# Shaping a Minibinder Against a Cupin Domain Protein

The target is a cupin domain-containing protein from Bacteroidota, possibly represented here by just one domain.

Target sequence: MIRKSVPKQAPQVSAAVDGRTMHSDSRAEAILLTLQPGEEMPMHKNPFDVLFAGIKGEALLVCTDQTMTIIPGETIFVTADEDRAWQNKGQVKAQILVFKILS

Starting binder, 77 residues: SVNMKDLNPEEKKKERERRYKLKKKLFKRNRKLAKQLEKAEKEYKKTGSEKAKKRIEELEEKIREVKQQMRSLGPNF

The two are predicted to dock like this:
């Protein structure tokens, strides 16, 4: 099976910070997060591993003991049980593709 | 549902841990349901039976409910 997904047509899973489901099956999900200037994803952790890929702009990943940026072409791997938050402290839109590793 | 904005730092930490523990339980349930759905989908592809189709619909509804419960506990990204 081959399926193309486009952000404008993808189901919205989050409205406060725009999150679009680009792929979802029992093994993995891909979510496109869009953070407008000044938007934040609050501190949280999840029981699955995630690979984040920078798509557009610059975003800040806030962890327990460190803070790091992501820009297009970069990845950040976060294991289950790690606290993190996302922030856009800039003046342009930031986009992050979230690969949830479920199995 | 507790509003995190009304909590002091220690209370926020405790509430986040409570939400995480419940997320873990819901995630395990979702994984179990997803395996059951995969099996029912294979049976439907093989047989086309109405029983398999109804089972798929039931499992999809349960999965939607679990996902909604997980989303109510904070971000799932």
């Amino acid at each position: 099976m081959i399926r193309k997904s486009v952000p404008k047509q993808a189901p919205q899973v989050s409205a406060a910070v725009d999150g679009r489901t680009m792929h979802s099956d029992s093994r993995a999900e891909a979510i496109l997060l869009t953070l407008q200037p000044g938007e934040e994803m609050p501190m949280h952790k999840n029981p699955f591993d995630v690979l984040f890929a920078g798509i557009k702009g610059e975003a800040l990943l806030v962890c327990t003991d460190q803070t790091m940026t992501i820009i297009p072409g970069e990845t950040i791997f976060v294991t289950a049980d790690e606290d993190r938050a996302w922030q856009n402290k800039g003046q342009v839109k930031a986009q992050i593709l979230v690969f949830k590793i479920l199995s | 549902s507790v509003n995190m904005k009304d909590l002091n730092p220690e209370e926020k930490k405790k509430e986040r841990e409570r939400r995480y523990k419940l997320k873990k339980k819901l995630f395990k349930r979702n994984r179990k349901l997803a395996k059951q759905l995969e099996k029912a989908e294979k049976e439907y592809k093989k047989t086309g039976s109405e029983k398999a189709k109804k089972r798929i619909e039931e499992l999809e509804e349960k999965i939607r409910e679990v996902k909604q419960q997980m989303r109510s506990l904070g971000p799932n990204f």

The site is built largely from loops. It includes the target's H44 to F48 segment, with D81 and L102 nearby, along with its S24 to E29 stretch and a patch around M41. The binder meets these with two helices and a C-terminal loop.

All structures, and all verdicts on binding, are computed rather than measured. Each round alters the current lead, the best design so far. Residues belong to the binder unless assigned to the target.

## The first helix and the terminal loop

Round 1 combines Y20E, K23Q and P75I. In the first helix, Y20 lies against target K45, N46 and P47 and hydrogen-bonds to target D81, while K23 bonds to target N46 and touches P47. The loop residue P75 rests on target M41 and H44. Together, the substitutions push predicted binding sharply downward. No reliable binding arrangement emerges, perhaps because several contacts around one target loop are disturbed at once.

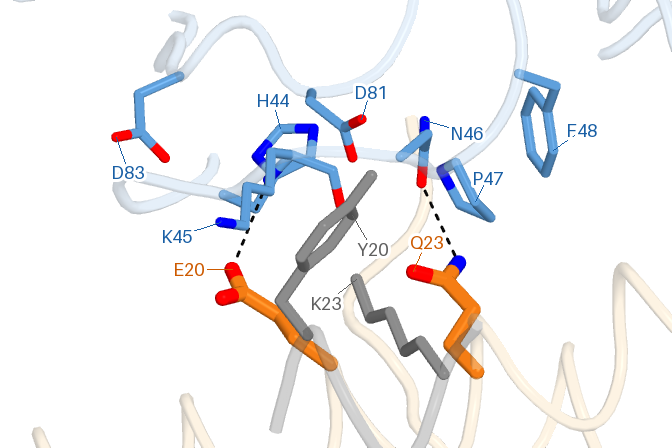
Y20E and K23Q beside target H44 to F48, D81 and D83, with old side chains gray, new ones orange and target residues blue. The close-ups each come from a single predicted structure, whose polar contacts are dashed; the text counts only contacts that most of the models share.

Round 2 makes N76P, at a loop residue whose backbone hydrogen-bonds to target K100. The modelled grip stays about as it was, and the lead stands. Proline keeps that bond and meets target V13, while two neighbouring parts of the target, D81 and N46, each lose a hydrogen bond from elsewhere in the binder. Gains and losses may cancel.

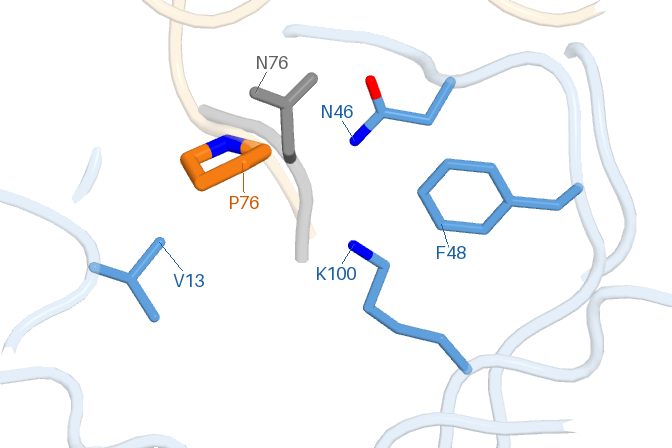
N76P with target V13, N46, F48 and K100.

Round 3 joins R71Y, N76D and F77R. R71, in the second helix, grazes target V13, and N76 bonds to target K100. F77 nestles among target V13, S14, I31, L33 and M41, its backbone bonding to target H44 and N46. Predicted affinity is roughly level with the current lead, which is retained. Y71 grazes target E29, and D76 forms a salt bridge with target K100 but approaches the like-charged E29. R77 keeps several nonpolar contacts and bonds to the backbone of target V17, losing the earlier backbone bonds. These exchanges plausibly balance.

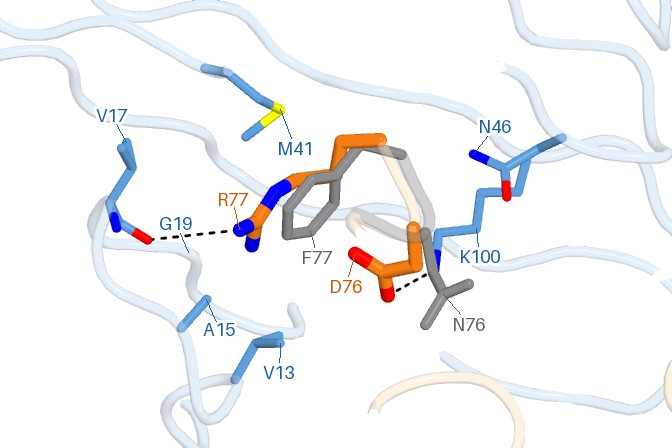
F77R and N76D with target V13, V17, M41, N46 and K100.

Round 4 tries F77M alone, replacing the ring in that same largely nonpolar patch. The calculation suggests better binding, and this variant becomes the current lead. Methionine contacts target I31, M41 and V98 and preserves the backbone bonds to target H44 and N46. A flexible, hydrophobic chain may fit here more easily than a rigid ring.

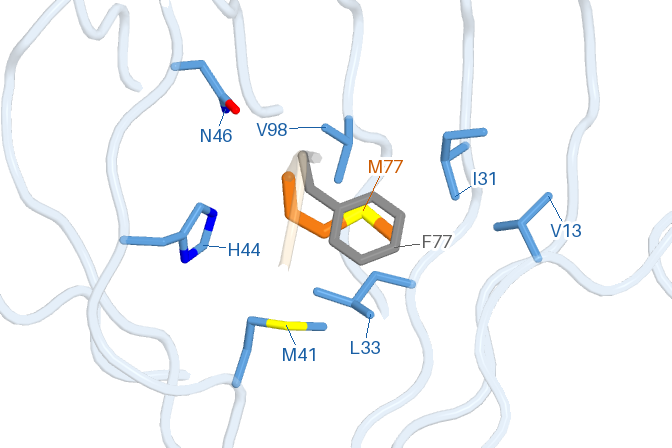
F77M among target I31, L33, M41, H44, N46 and V98.

## Around target N46 and K100

Round 5 introduces K23W. The lysine hydrogen-bonds to the target's N46 and K45 backbone and leans on its P47. In the model, the substitution seems to hurt binding badly. No dependable complex is found, possibly because a bulky indole cannot reproduce the bonds made by lysine's slender, amine-tipped chain.

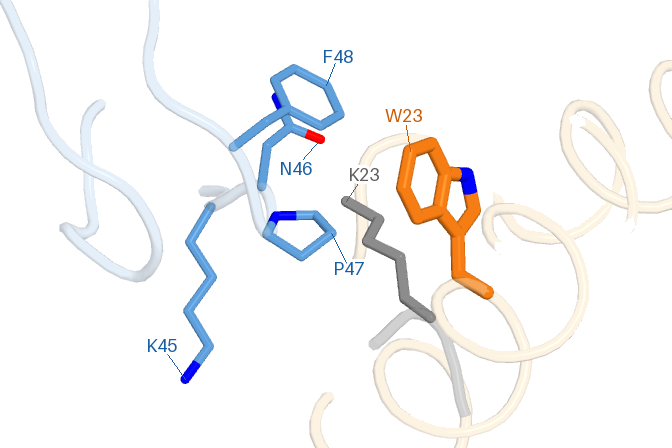
K23W beside target K45, N46, P47 and F48.

Round 6 makes N76Q, lengthening the residue whose backbone bonds to target K100. Binding is predicted to weaken relative to the current lead. Glutamine still bonds to target K100 and reaches F48, but K23 loses its bond to target K45, and M77 its bond to target N46. Accommodating the longer chain may cost more than the added contacts return.

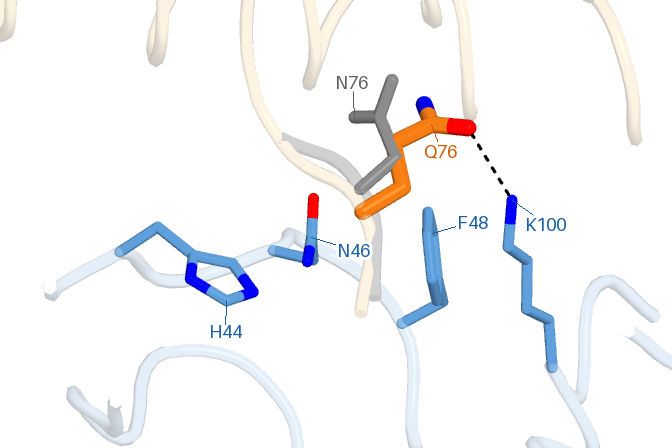
N76Q with target H44, N46, F48 and K100.

Round 7 combines Y20E, K23S and A34N. Y20 and K23 both hold the target's K45 to P47 segment, and A34, farther along the helix, touches target S26. The set drives computed binding steeply down. The binder cannot be placed with confidence. Glutamate near the acidic target D81 and a serine too short to replace lysine are plausible causes, though their effects cannot be separated.

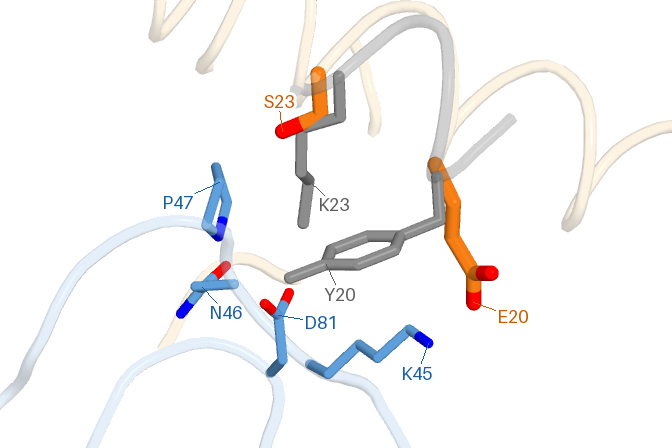
Y20E and K23S with target K45, N46, P47 and D81.

Round 8 tests N76Y, again at the backbone contact with target K100. The predicted grip loosens. Tyrosine keeps that bond and lies against target F48, but despite some gains elsewhere, M77 leaves target V98 and K67 loses a bond to target D25. As with glutamine, a larger side chain may unsettle other contacts.

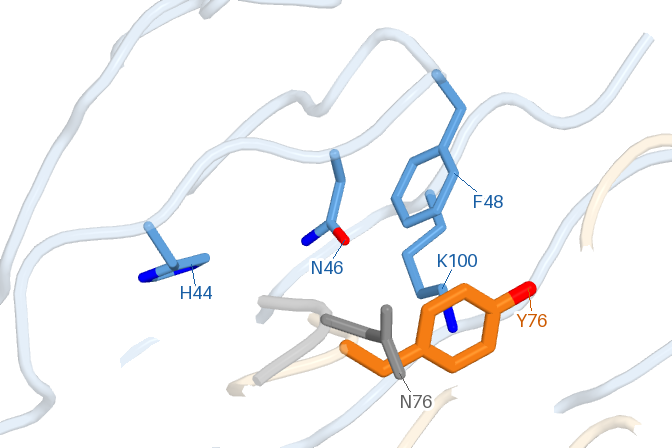
N76Y with target H44, N46, F48 and K100.

Round 9 makes Y20K alone. The tyrosine covers target K45 to P47 and hydrogen-bonds to the target's D81 and N46 backbone. The variant shows a large loss in predicted affinity. Lysine retains only the contact with target K45, bringing two positive charges together. Lost packing, lost hydrogen bonds and repulsion probably all contribute.

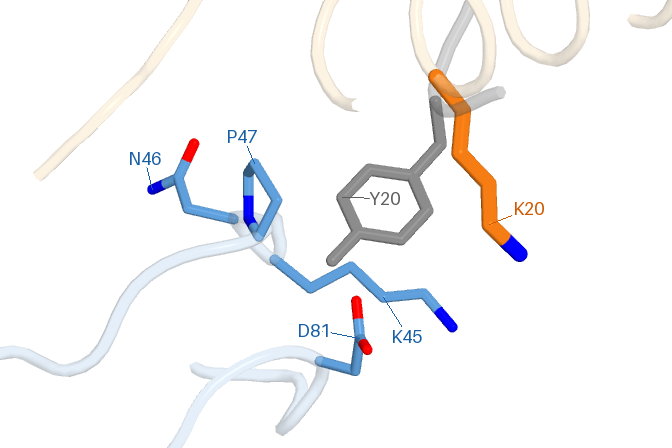
Y20K with target K45, N46, P47 and D81.

## The flank near target S26 and L102

Round 10 brings together R16Y and N30Y in the first helix and G74F in the loop. None of the old residues has a consistent target contact in the current lead. Modelling suggests better binding, and all three are carried forward alongside M77. Y16 lies against target K45 and bonds to its backbone. Y30 rests on target S26 and L102 and bonds to the backbone of target D25 and S26, while F74 finds no regular partner.

The binder also shifts, forming salt bridges from E17 to target K45 and from K24 to target D81. The tyrosines plausibly extend the helix's binding face, but no substitution can be credited individually.

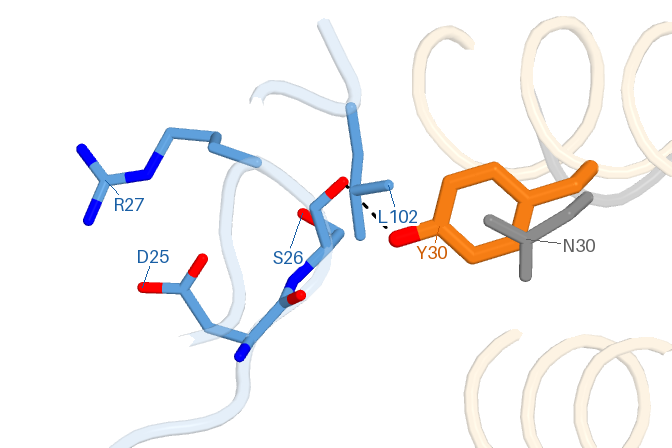
N30Y with target D25, S26, R27 and L102.

Round 11 makes R31K, at a first-helix arginine that only brushes target L102. The change seems to hurt predicted binding severely. Lysine brushes the same residue, and the bridge from K24 to target D81 disappears. The local contacts do not explain so large an effect.

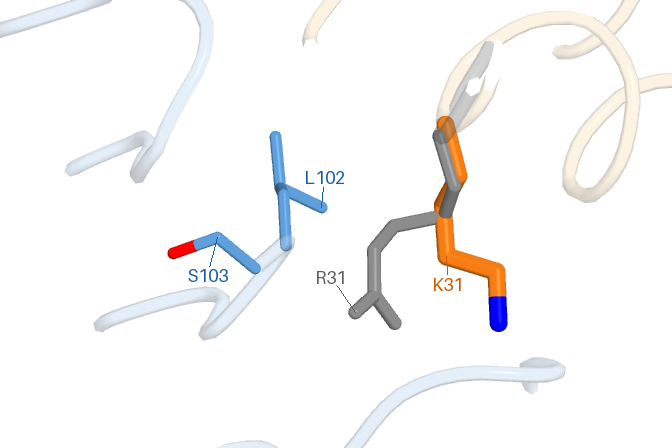
R31K beside target L102 and S103.

Round 12 combines K23R, F27I and A34P. K23 bonds to target N46, F27 sits against target P47, F48 and L102, and A34 skims target S26. Computed binding is greatly weakened relative to the current lead. No convincing complex forms. Proline may disrupt the helix, isoleucine may cover less surface, or arginine may fit poorly despite preserving the charge.

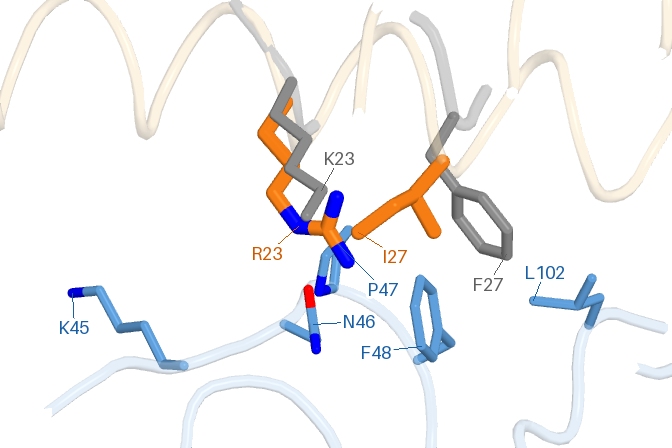
K23R and F27I, overlaid on the earlier design's pose, with target K45 to F48 and L102.

Round 13 tries R31F at the same glancing contact with target L102. This sends predicted binding far downward. The model yields no trustworthy placement. Since both a charged and an aromatic replacement fare poorly, arginine may have a specific structural role that its target contacts do not reveal.

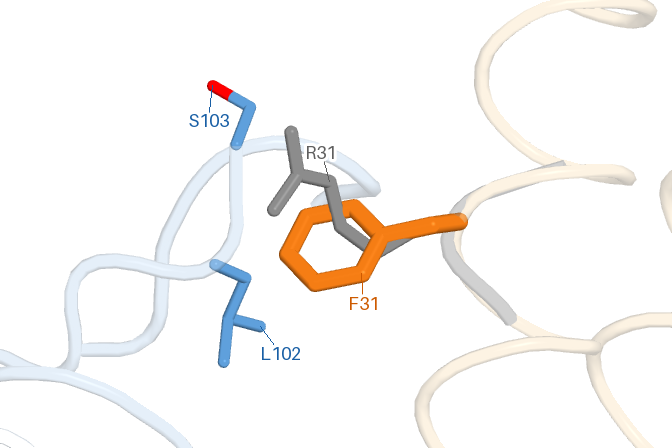
R31F, overlaid on the earlier design's pose, with target L102 and S103.

## Around target A16, M41 and K45

Round 14 makes N76S. In the current lead, N76 pairs backbone to backbone with target A16. The modelled grip loosens greatly. Serine touches target P42 instead, and K24 loses its bridge to target D81, although Y16 and Y20 gain contacts. The side chain at position 76 may matter through its influence on loop shape.

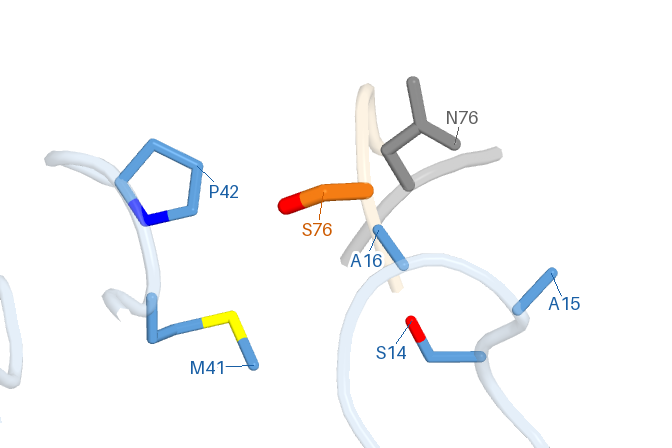
N76S with target S14, A15, A16, M41 and P42.

Round 15 joins A34H, R71N and M77Y. A34 skims target S26, R71 has no lasting target contact, and M77 rests on target M41 and H44. Expected affinity falls below that of the current lead. H34 meets target S26 and S103, N71 remains unengaged, and Y77 adds target P42 to methionine's partners. These added contacts leave the decline unexplained.

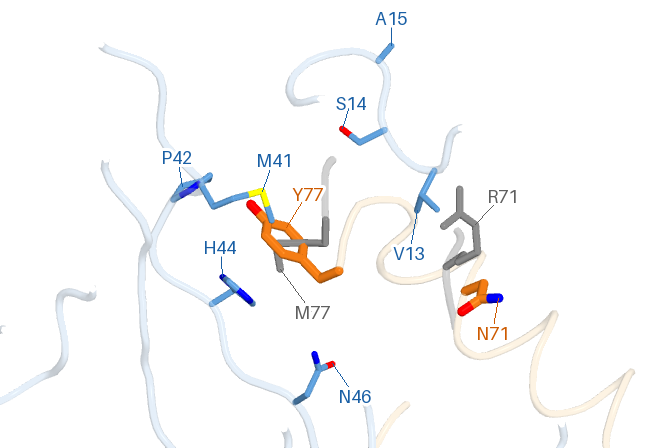
M77Y and R71N with target V13 to A15, M41, P42, H44 and N46.

Round 16 combines E17W, K23Y and Y30Q. E17 pairs with the charge of target K45, K23 bonds to target N46, and Y30 engages target D25, S26 and L102. The calculation suggests far poorer binding. No reliable arrangement remains, probably because interactions along much of the helix are removed together.

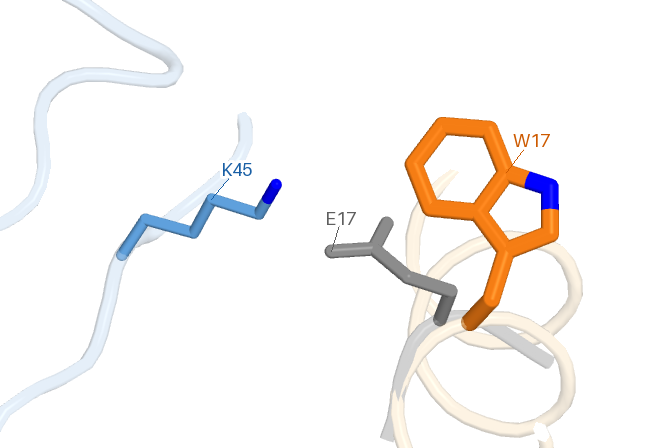
E17W, overlaid on the earlier design's pose, beside target K45.

## The whole interface

The best design is the lead from round 10, carrying R16Y, N30Y, G74F and F77M. It is predicted to bind far better than the starting binder, and its interface is modelled with confidence.

Final sequence: SVNMKDLNPEEKKKEYERRYKLKKKLFKRYRKLAKQLEKAEKEYKKTGSEKAKKRIEELEEKIREVKQQMRSLFPNM

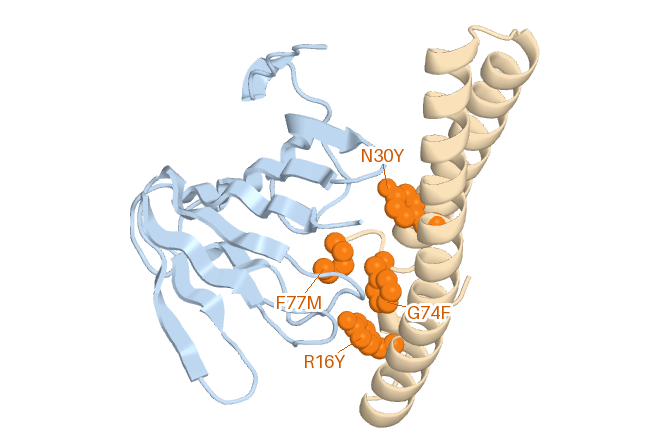
The final complex, with the target pale blue, the binder pale orange and side chains that differ from the start shown as orange spheres.

The predictions favor a first helix that lays aromatic and charged side chains along the target's K45 to F48 loop. Y20 supplies both a packing ring and hydrogen bonds, K23 reaches target N46, and F27 covers the nonpolar target P47, F48 and L102. Tyrosines at 16 and 30, favored as a set with F74, add bonds to the target backbone. Complementary charges surround this core, with E17, K24 and K67 pairing with target K45, D81 and E29 respectively.

In the terminal loop, the predictions favor flexible, hydrophobic methionine at 77 and keeping asparagine at 76, although proline is tolerated there in the starting design. They disfavor glutamine, tyrosine or serine at 76, a charge in place of Y20, a bulky ring in place of K23, and exchanging R31 for lysine or phenylalanine, however slight its contact with the target appears.